# Antibody Fv designs against a bacterial DNA-binding protein

The target is a bacterial DNA-binding protein, or possibly one domain of it.

Target sequence: MSQESFKPSLRMPSAARRGLRLRERFDRGGTQVGVERAHQLADRRELSVADVKSMHSFFARHAVDKDTKTHKWNSDSDPSAGFIAWLLWGGDAGKAWADRKVKALES

Starting Fv, numbered sequentially along each chain: VH: EVQLVESGAEVKKPGSSVKVSCKASGGTFSDYEISWVRQAPGQGLEWMGRIILAIESERYAQKFQGRVTITADESTSTAYMELSSLRSEDTAVYYCARSEQGLPGAGMDYWGQGTTVTVSS VL: QSALTQPASVSGSLGQSVTISCTGTSSDVVSDFIVSWYQQHPGKAPNLMIYDSNRASGVSNRFSGSKSGNTASLTISGLQAEDEADYYCSSLASDASDVFGGGTKLTVL

A model of the two together, with the target as the first chain:
């Protein structure tokens, strides 16, 4: 059987770079771990099984943060810290990708 | 090395509130996820809620929704848990615990020493 | 009623191995069932042992975690007296809260 590829999908780099730009501009969102993830995704570097599971866990933990108290989800002009973190991890493209990879690991 | 030091033991009357502090040292406090976990005498661990500073997020267990407030003060590297409308069944040890973002699961790798809160008349 | 079910107690003799189970329902935990394990000695705070089959820093290789379906297992080999403690599993619930199992008391005979 062929080994499952863990290279980021083609739409994930642009989400990660958007997150890095917004984080720099607004000085909020994500942690140093998130910044390192964003660089990995932007460069389309191969992720480990542990990285895939980490991403899946991140999106599961933080989906509720779309219901933001301050600032806005999916806004370049006034992004929430949660939205910026979401982008650092690959955004909706990253979530869809990580969900598929975890499911593939189960089979 | 990360350390979490909690405030001292409290004795409270029913109907009052308690606010427990958790002072962090080591690491970058703004990167922390801080959870509060309690343990009644002879009972198991019970997650109460968390605060994630980097994304300005708070989440509370349904059981405590409306009675618990978790906050943080970055200038003092201190997290707080306030529990209101205390009852005798809130008698427990209250722990703060840190998670690092990106660890699979709820990997709470550093814990405070625990704060005993006793609710009695 | 926890979404994570553990046996109330297990026992084993010095030098033997024991396994503690943690079972979740698929409706109450995330689909890949990522579990962490904590050890707690009397009067002490819990100590992280395992997060998703990885040992936490400083944890003996006598401790290992595994999973199959919606059941995670903590295996302790070469039982020692200091392993006598309470053990808790934890996972992410479907509503994004963290949840603990009810705990398992390990007795070393």
């Amino acid at each position: 059987m062929s080994q499952e590829s863990f290279k980021p999908s083609l739409r994930m780099p642009s989400a990660a770079r958007r997150g890095l730009r917004l984080r720099e501009r607004f000085d909020r969102g994500g942690t140093q771990v998130g910044v390192e993830r964003a660089h990995q995704l932007a460069d389309r570097r191969e992720l480990s099984v542990a990285d895939v599971k980490s991403m899946h866990s991140f999106f599961a933990r933080h989906a509720v943060d779309k219901d933001t108290k301050t600032h806005k989800w999916n806004s370049d002009s006034d992004p929430s810290a949660g939205f910026i973190a979401w982008l650092l991890w690959g955004g909706d493209a990253g979530k869809a990708w990580a969900d598929r990879k975890v499911k593939a690991l189960e089979s | 090395e990360v350390q979490l030091v909690e405030s001292g033991a409290e004795v409270k009357k029913p109907g009052s509130s308690v606010k427990v502090s958790c002072k962090a040292s080591g690491g970058t406090f703004s990167d922390y996820e801080i959870s509060w976990v309690r343990q009644a005498p002879g009972q198991g661990l019970e997650w109460m809620g968390r605060i994630i500073l980097a994304i300005e997020s708070e989440r509370y267990a349904q059981k405590f929704q409306g009675r618990v407030t978790i906050t943080a003060d970055e200038s003092t590297s201190t997290a707080y848990m306030e529990l209101s409308s205390l009852r005798s069944e809130d008698t427990a040890v209250y722990y703060c615990a840190r998670s690092e973002q990106g660890l699979p699961g709820a990997g709470m790798d550093y814990w405070g020493q625990g704060t005993t809160v006793t609710v009695s008349s | 009623q926890s979404a994570l079910t553990q046996p109330a107690s297990v026992s084993g003799s010095l030098g033997q191995s024991v396994t503690i189970s943690c079972t979740g329902t698929s409706s109450d935990v995330v689909s890949d069932f990522i579990v962490s394990w904590y050890q707690q000695h009397p009067g002490k705070a819990p100590n992280l042992m395992i997060y998703d089959s990885n040992r936490a820093s400083g944890v003996s290789n006598r401790f290992s975690g595994s999973k199959s379906g919606n059941t995670a297992s903590l295996t302790i080999s070469g039982l020692q007296a200091e392993d006598e403690a309470d053990y808790y599993c934890s996972s992410l619930a479907s509503d994004a809260s963290d949840v603990f199992g009810g705990g398992t008391k390990l007795t070393v005979l």

All structures and binding effects here are computed rather than measured, and may be mistaken.

## 1. Heavy Q101E/light D32Y

Heavy Q101E/light D32Y is predicted to strengthen binding greatly. Heavy Glu101 keeps the glutamine's hydrogen bond to target Thr31 and its packing against Thr31, Phe58 and Trp89. It adds a hydrogen bond to Trp89, whose indole NH suits a carboxylate.

Light Asp32 lies against target His56, whereas the larger tyrosine reaches Lys53, Val102 and Glu106. This design alone cannot divide the credit, and both replacements enter the running best.

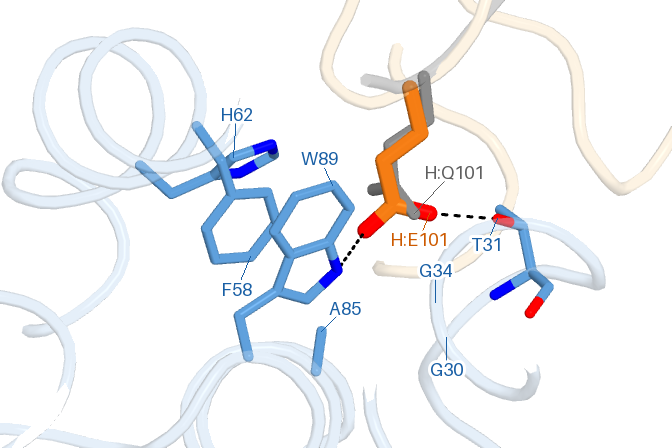
Heavy Q101E near target Thr31, Phe58 and Trp89, with the old side chain gray, the new one orange and target residues blue. Dashes in these pictures mark polar contacts in a single prediction; the discussion ignores those that don't recur across predictions.

## 2. Heavy G102H

With heavy G102H, predicted binding is much weaker than for the running best. Histidine retains the glycine's backbone hydrogen bond to target Ser54 and meets Val33, while heavy Pro104 gains contact with target Ser57. However, heavy Glu100 loses its own contact with Val33, suggesting that the added side chain displaces part of CDR-H3.

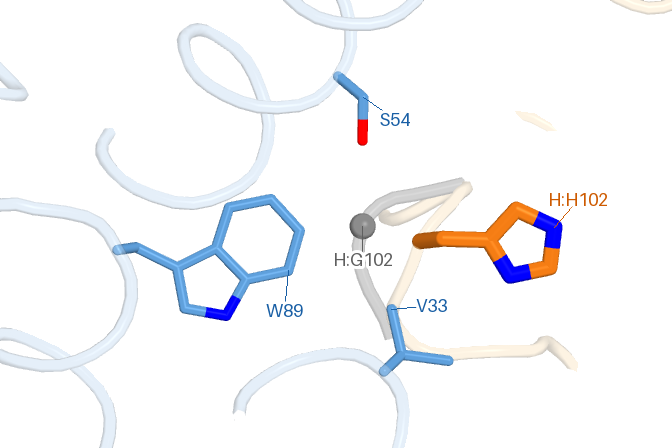
Heavy G102H with target Val33, Ser54 and Trp89.

## 3. Heavy E101Q

The reversal heavy E101Q ranks far worse. Glutamine still hydrogen-bonds to target Thr31, but loses its packing there and the bond to Trp89. Because light Tyr32 remains, this design isolates the value of heavy Glu101. The two side chains are similar in size, so the charged acceptor probably makes the difference.

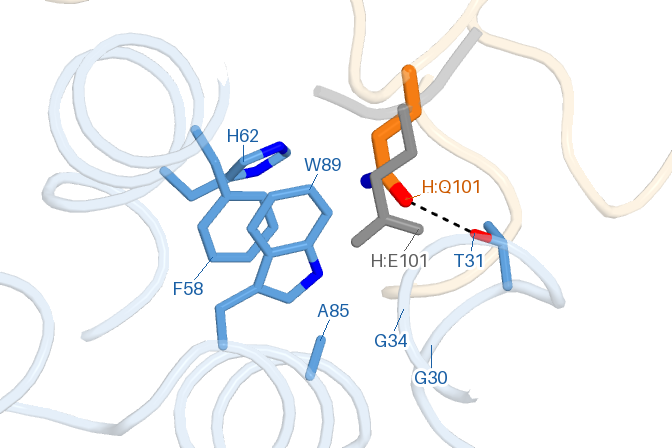
Heavy E101Q beside target Thr31, Phe58 and Trp89.

## 4. Heavy P104Y/light D95Y

Predicted binding is reduced by heavy P104Y/light D95Y. Heavy Pro104 only grazes target Lys53 and Ser57, while tyrosine rests against Ser54 and bonds to Ser57 through its own backbone. Light residue 95 stays marginal to target Val64. Heavy Glu101 loses its bond to target Trp89 and heavy Glu100 leaves target Val33, which may outweigh the gains.

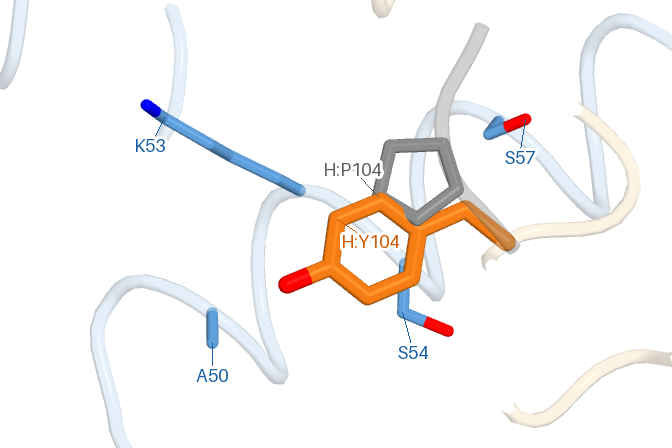
Heavy P104Y with target Lys53, Ser54 and Ser57.

## 5. Heavy R50G/light A96L

Heavy R50G/light A96L ranks far worse than the running best. Heavy Arg50 sits near the like-charged target Arg61, and light Ala96 fits against target Arg61 and Val64. Removing the charge might seem helpful, but the variant cannot be placed reliably on the target, so no new contacts explain the result.

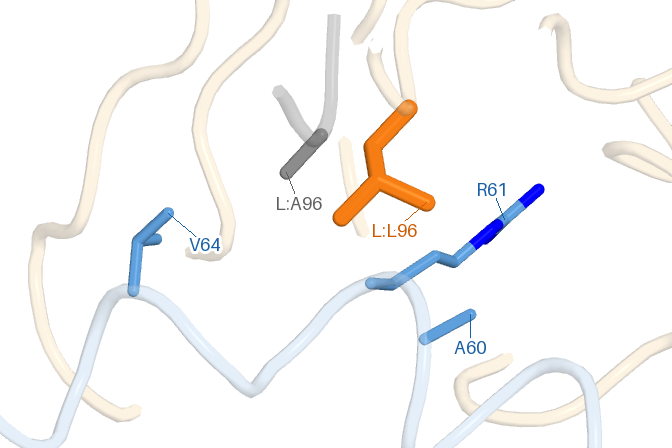
Light A96L with target Ala60, Arg61 and Val64.

## 6. Heavy R50W/light A96W

The modelled interaction gets much weaker with heavy R50W/light A96W. Again, no dependable binding geometry emerges. Both designs at these positions remove the arginine and enlarge the alanine, so either lost support from heavy Arg50 or crowding near target Arg61 and Val64 could be responsible.

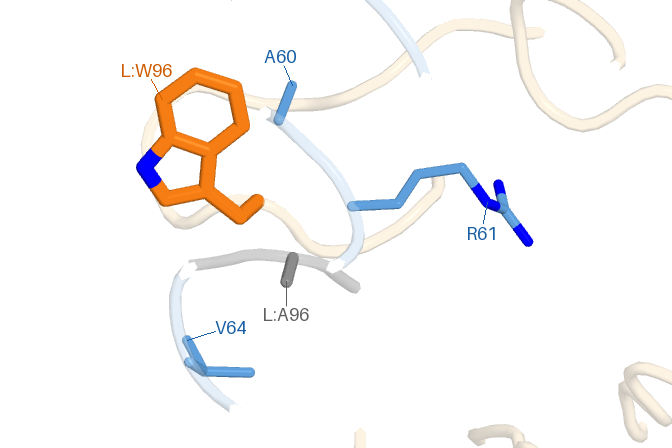
Light A96W with target Ala60, Arg61 and Val64.

## 7. Light S53T

Light S53T leaves predicted binding essentially unchanged. Neither serine nor threonine at this CDR-L2 position touches the target consistently. Heavy Pro104 gains contact with target Lys53 without evident benefit, and the replacement is not carried forward.

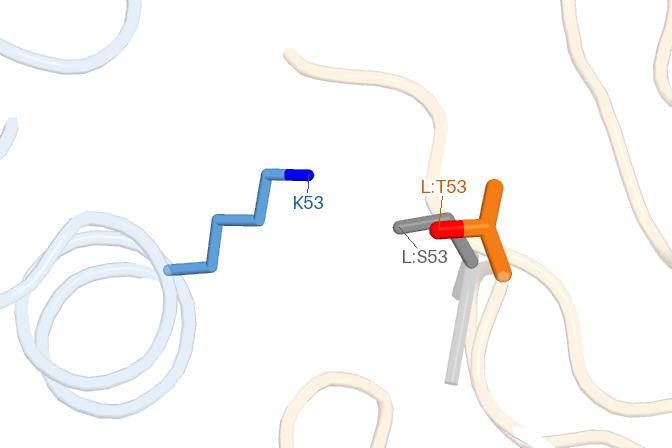
Light S53T and target Lys53.

## 8. Heavy G102L/light I34T

Heavy G102L/light I34T is predicted to weaken binding sharply. In the running best, the heavy Gly102 backbone bonds to target Ser54 and light Ile34 leans on target Lys53. The variant's placement is too uncertain to assign contacts. Bulk at heavy position 102 is a plausible cause, as in design 2, though the threonine may contribute.

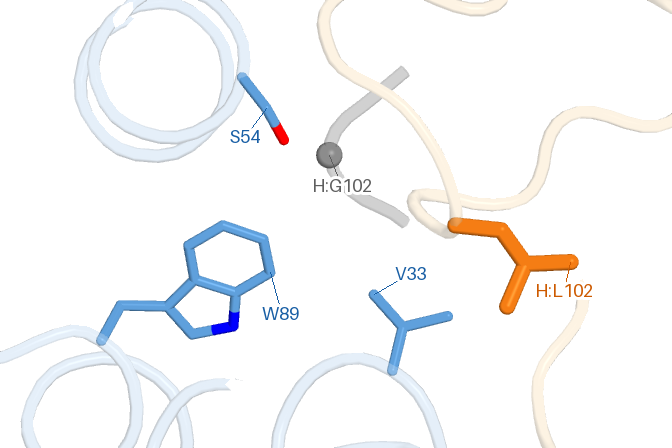
Heavy G102L overlaid on the earlier design's pose, with target Val33, Ser54 and Trp89.

## 9. Heavy A54I/light I34D

For heavy A54I/light I34D, predicted binding is greatly reduced. Heavy Ile54 packs against target Gly29, Gly30 and Thr31, which alanine only brushes. Light Asp34 gives up the isoleucine's contact with target Lys53 and forms no salt bridge in return. Heavy Asp31, Glu100 and Glu101 also lose their respective links to target Gln32, Val33 and Trp89. Either replacement could underlie these losses.

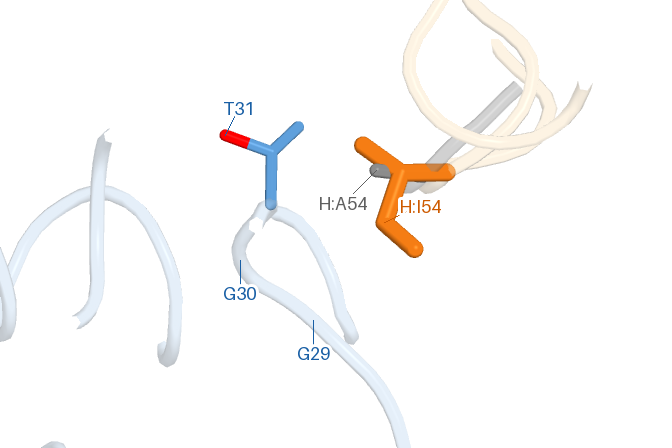
Heavy A54I beside target Gly29, Gly30 and Thr31.

## 10. Heavy L103Y/light D95E

The design with heavy L103Y/light D95E ranks much worse. Heavy residue 103 trades a faint contact with target Ser57 for one with Ser54, and light residue 95 still just skims target Val64. These local changes explain little, but the lost bond between heavy Glu101 and target Trp89 suggests an indirect cost.

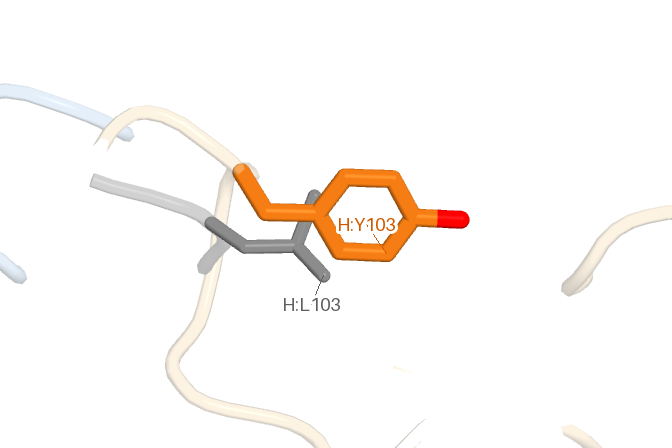
Heavy L103Y, with no target residue near enough to draw.

## 11. Heavy G102Q

Heavy G102Q makes the modelled interaction far weaker. Glutamine reaches target Val33 but loses the backbone bond to Ser54, and the links from heavy Asp31, Glu100 and Glu101 to target Gln32, Val33 and Trp89 disappear. Like histidine, it takes over Val33 at a neighbour's expense, supporting the inference that this loop needs glycine's small size or flexibility.

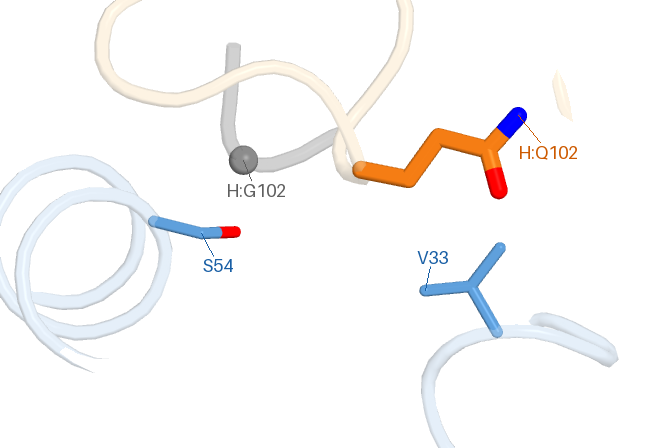
Heavy G102Q near target Val33 and Ser54, with the old binder overlaid on the new pose.

## 12. Heavy P104Q/G105S

Predicted binding is weaker with heavy P104Q/G105S. Heavy Gln104 lacks even the proline's slight contacts, and heavy Ser105, like the glycine, hardly reaches the target. Packing is lost between heavy Glu100 and target Val33, and between light Asp52 and target Lys53. Proline and glycine may matter here mainly by shaping the loop.

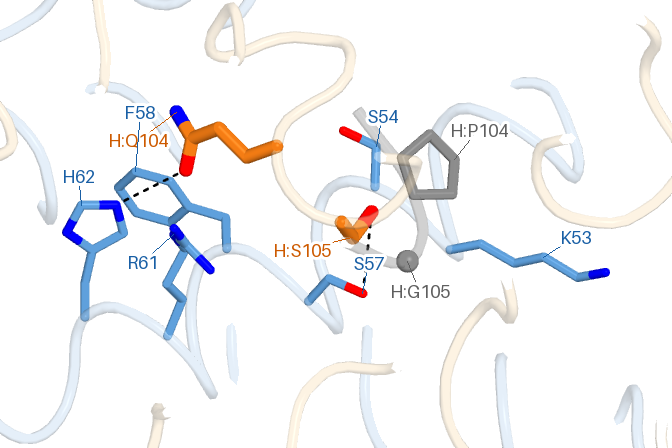
Heavy P104Q/G105S near target Lys53, Ser54, Ser57 and Arg61, with the old binder overlaid on the new pose.

## 13. Heavy R59I/E101I

Heavy R59I/E101I is predicted to weaken binding. Heavy Ile59 preserves the arginine's contact with target Val64. Heavy Ile101 touches target Thr31, but loses both glutamate hydrogen bonds and the packing against Phe58 and Trp89. That is a likely cost, although CDR-H2 contacts also rearrange and neither replacement is isolated.

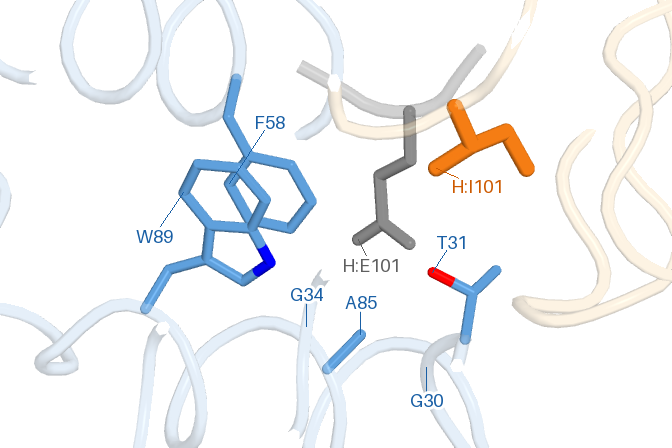
Heavy E101I with target Thr31, Phe58 and Trp89.

## 14. Light L92V

Light L92V ranks far worse. Leucine spans target Ala60 and Arg61, whereas the shorter valine reaches only Arg61. With no other contact changing, hydrophobic reach across this helix appears to be important.

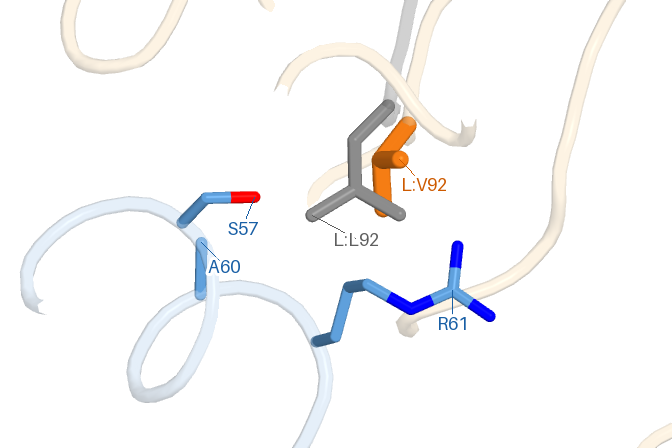
Light L92V beside target Ser57, Ala60 and Arg61.

## 15. Heavy I52L

Predicted binding is improved by heavy I52L, which joins the running best. Isoleucine packs against target His62, while leucine only brushes Thr31 and His62, so the benefit probably comes from neighbouring residues settling differently.

Heavy Arg50 gains a hydrogen bond to the target Arg61 backbone, and heavy Ala54 gains a backbone-to-backbone bond with target Gly29. Heavy Ile55 shifts its packing from target Asp65, Ala81 and Gly82 to Gly30.

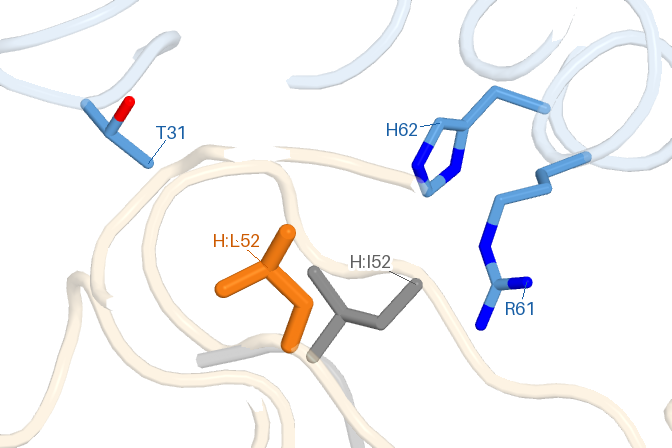
Heavy I52L with target Thr31, Arg61 and His62.

## Final design

The overall best carries heavy I52L/Q101E and light D32Y. Its predicted binding is much stronger than that of the starting Fv, and its interface is modelled with confidence.

Final sequence: VH: EVQLVESGAEVKKPGSSVKVSCKASGGTFSDYEISWVRQAPGQGLEWMGRILLAIESERYAQKFQGRVTITADESTSTAYMELSSLRSEDTAVYYCARSEEGLPGAGMDYWGQGTTVTVSS VL: QSALTQPASVSGSLGQSVTISCTGTSSDVVSYFIVSWYQQHPGKAPNLMIYDSNRASGVSNRFSGSKSGNTASLTISGLQAEDEADYYCSSLASDASDVFGGGTKLTVL

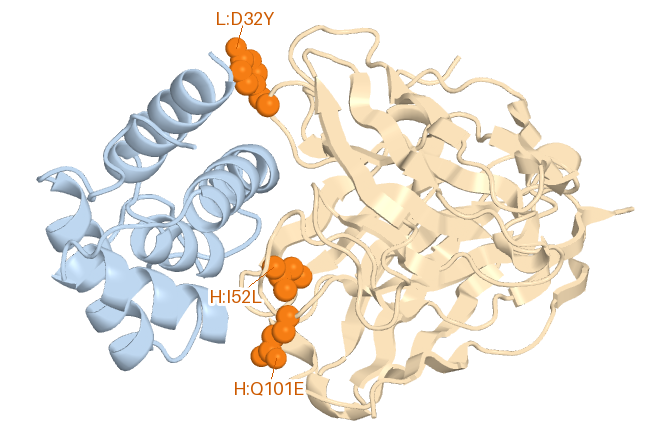
The whole final complex, with the target pale blue, the binder pale orange and side chains that differ from the start as orange spheres.

## What this target wants from a binder

The predictions favor glutamate at heavy 101, glycine at heavy 102, and leucine at heavy 52 and light 92, each supported by a single replacement. Light Tyr32 is retained, but its own contribution is untested. Neither it nor heavy Glu101 is among the final model's clear contacts, so the explanation involving target Trp89 remains tentative.

In the favored interface, acidic side chains meet the target's basic ones: heavy Glu33 and light Asp98 pair with Arg61, light Asp52 with Lys53, and heavy Glu58 with Lys69. These pairs are modelled but not probed by replacement. Nonpolar light Phe33, Leu92 and Ala96 cover the target helix from His56 to Val64, while the heavy Ala54 backbone bonds to target Gly29 and Gly30.

The predictions disfavor adding a side chain at heavy 102 or shortening light Leu92. Paired replacements also argue, less specifically, against altering heavy 103 to 105, making light Ile34 polar, or removing heavy Arg50 while enlarging light Ala96. Extra local packing generally fares poorly when existing hydrogen bonds and neighbouring contacts are lost with it.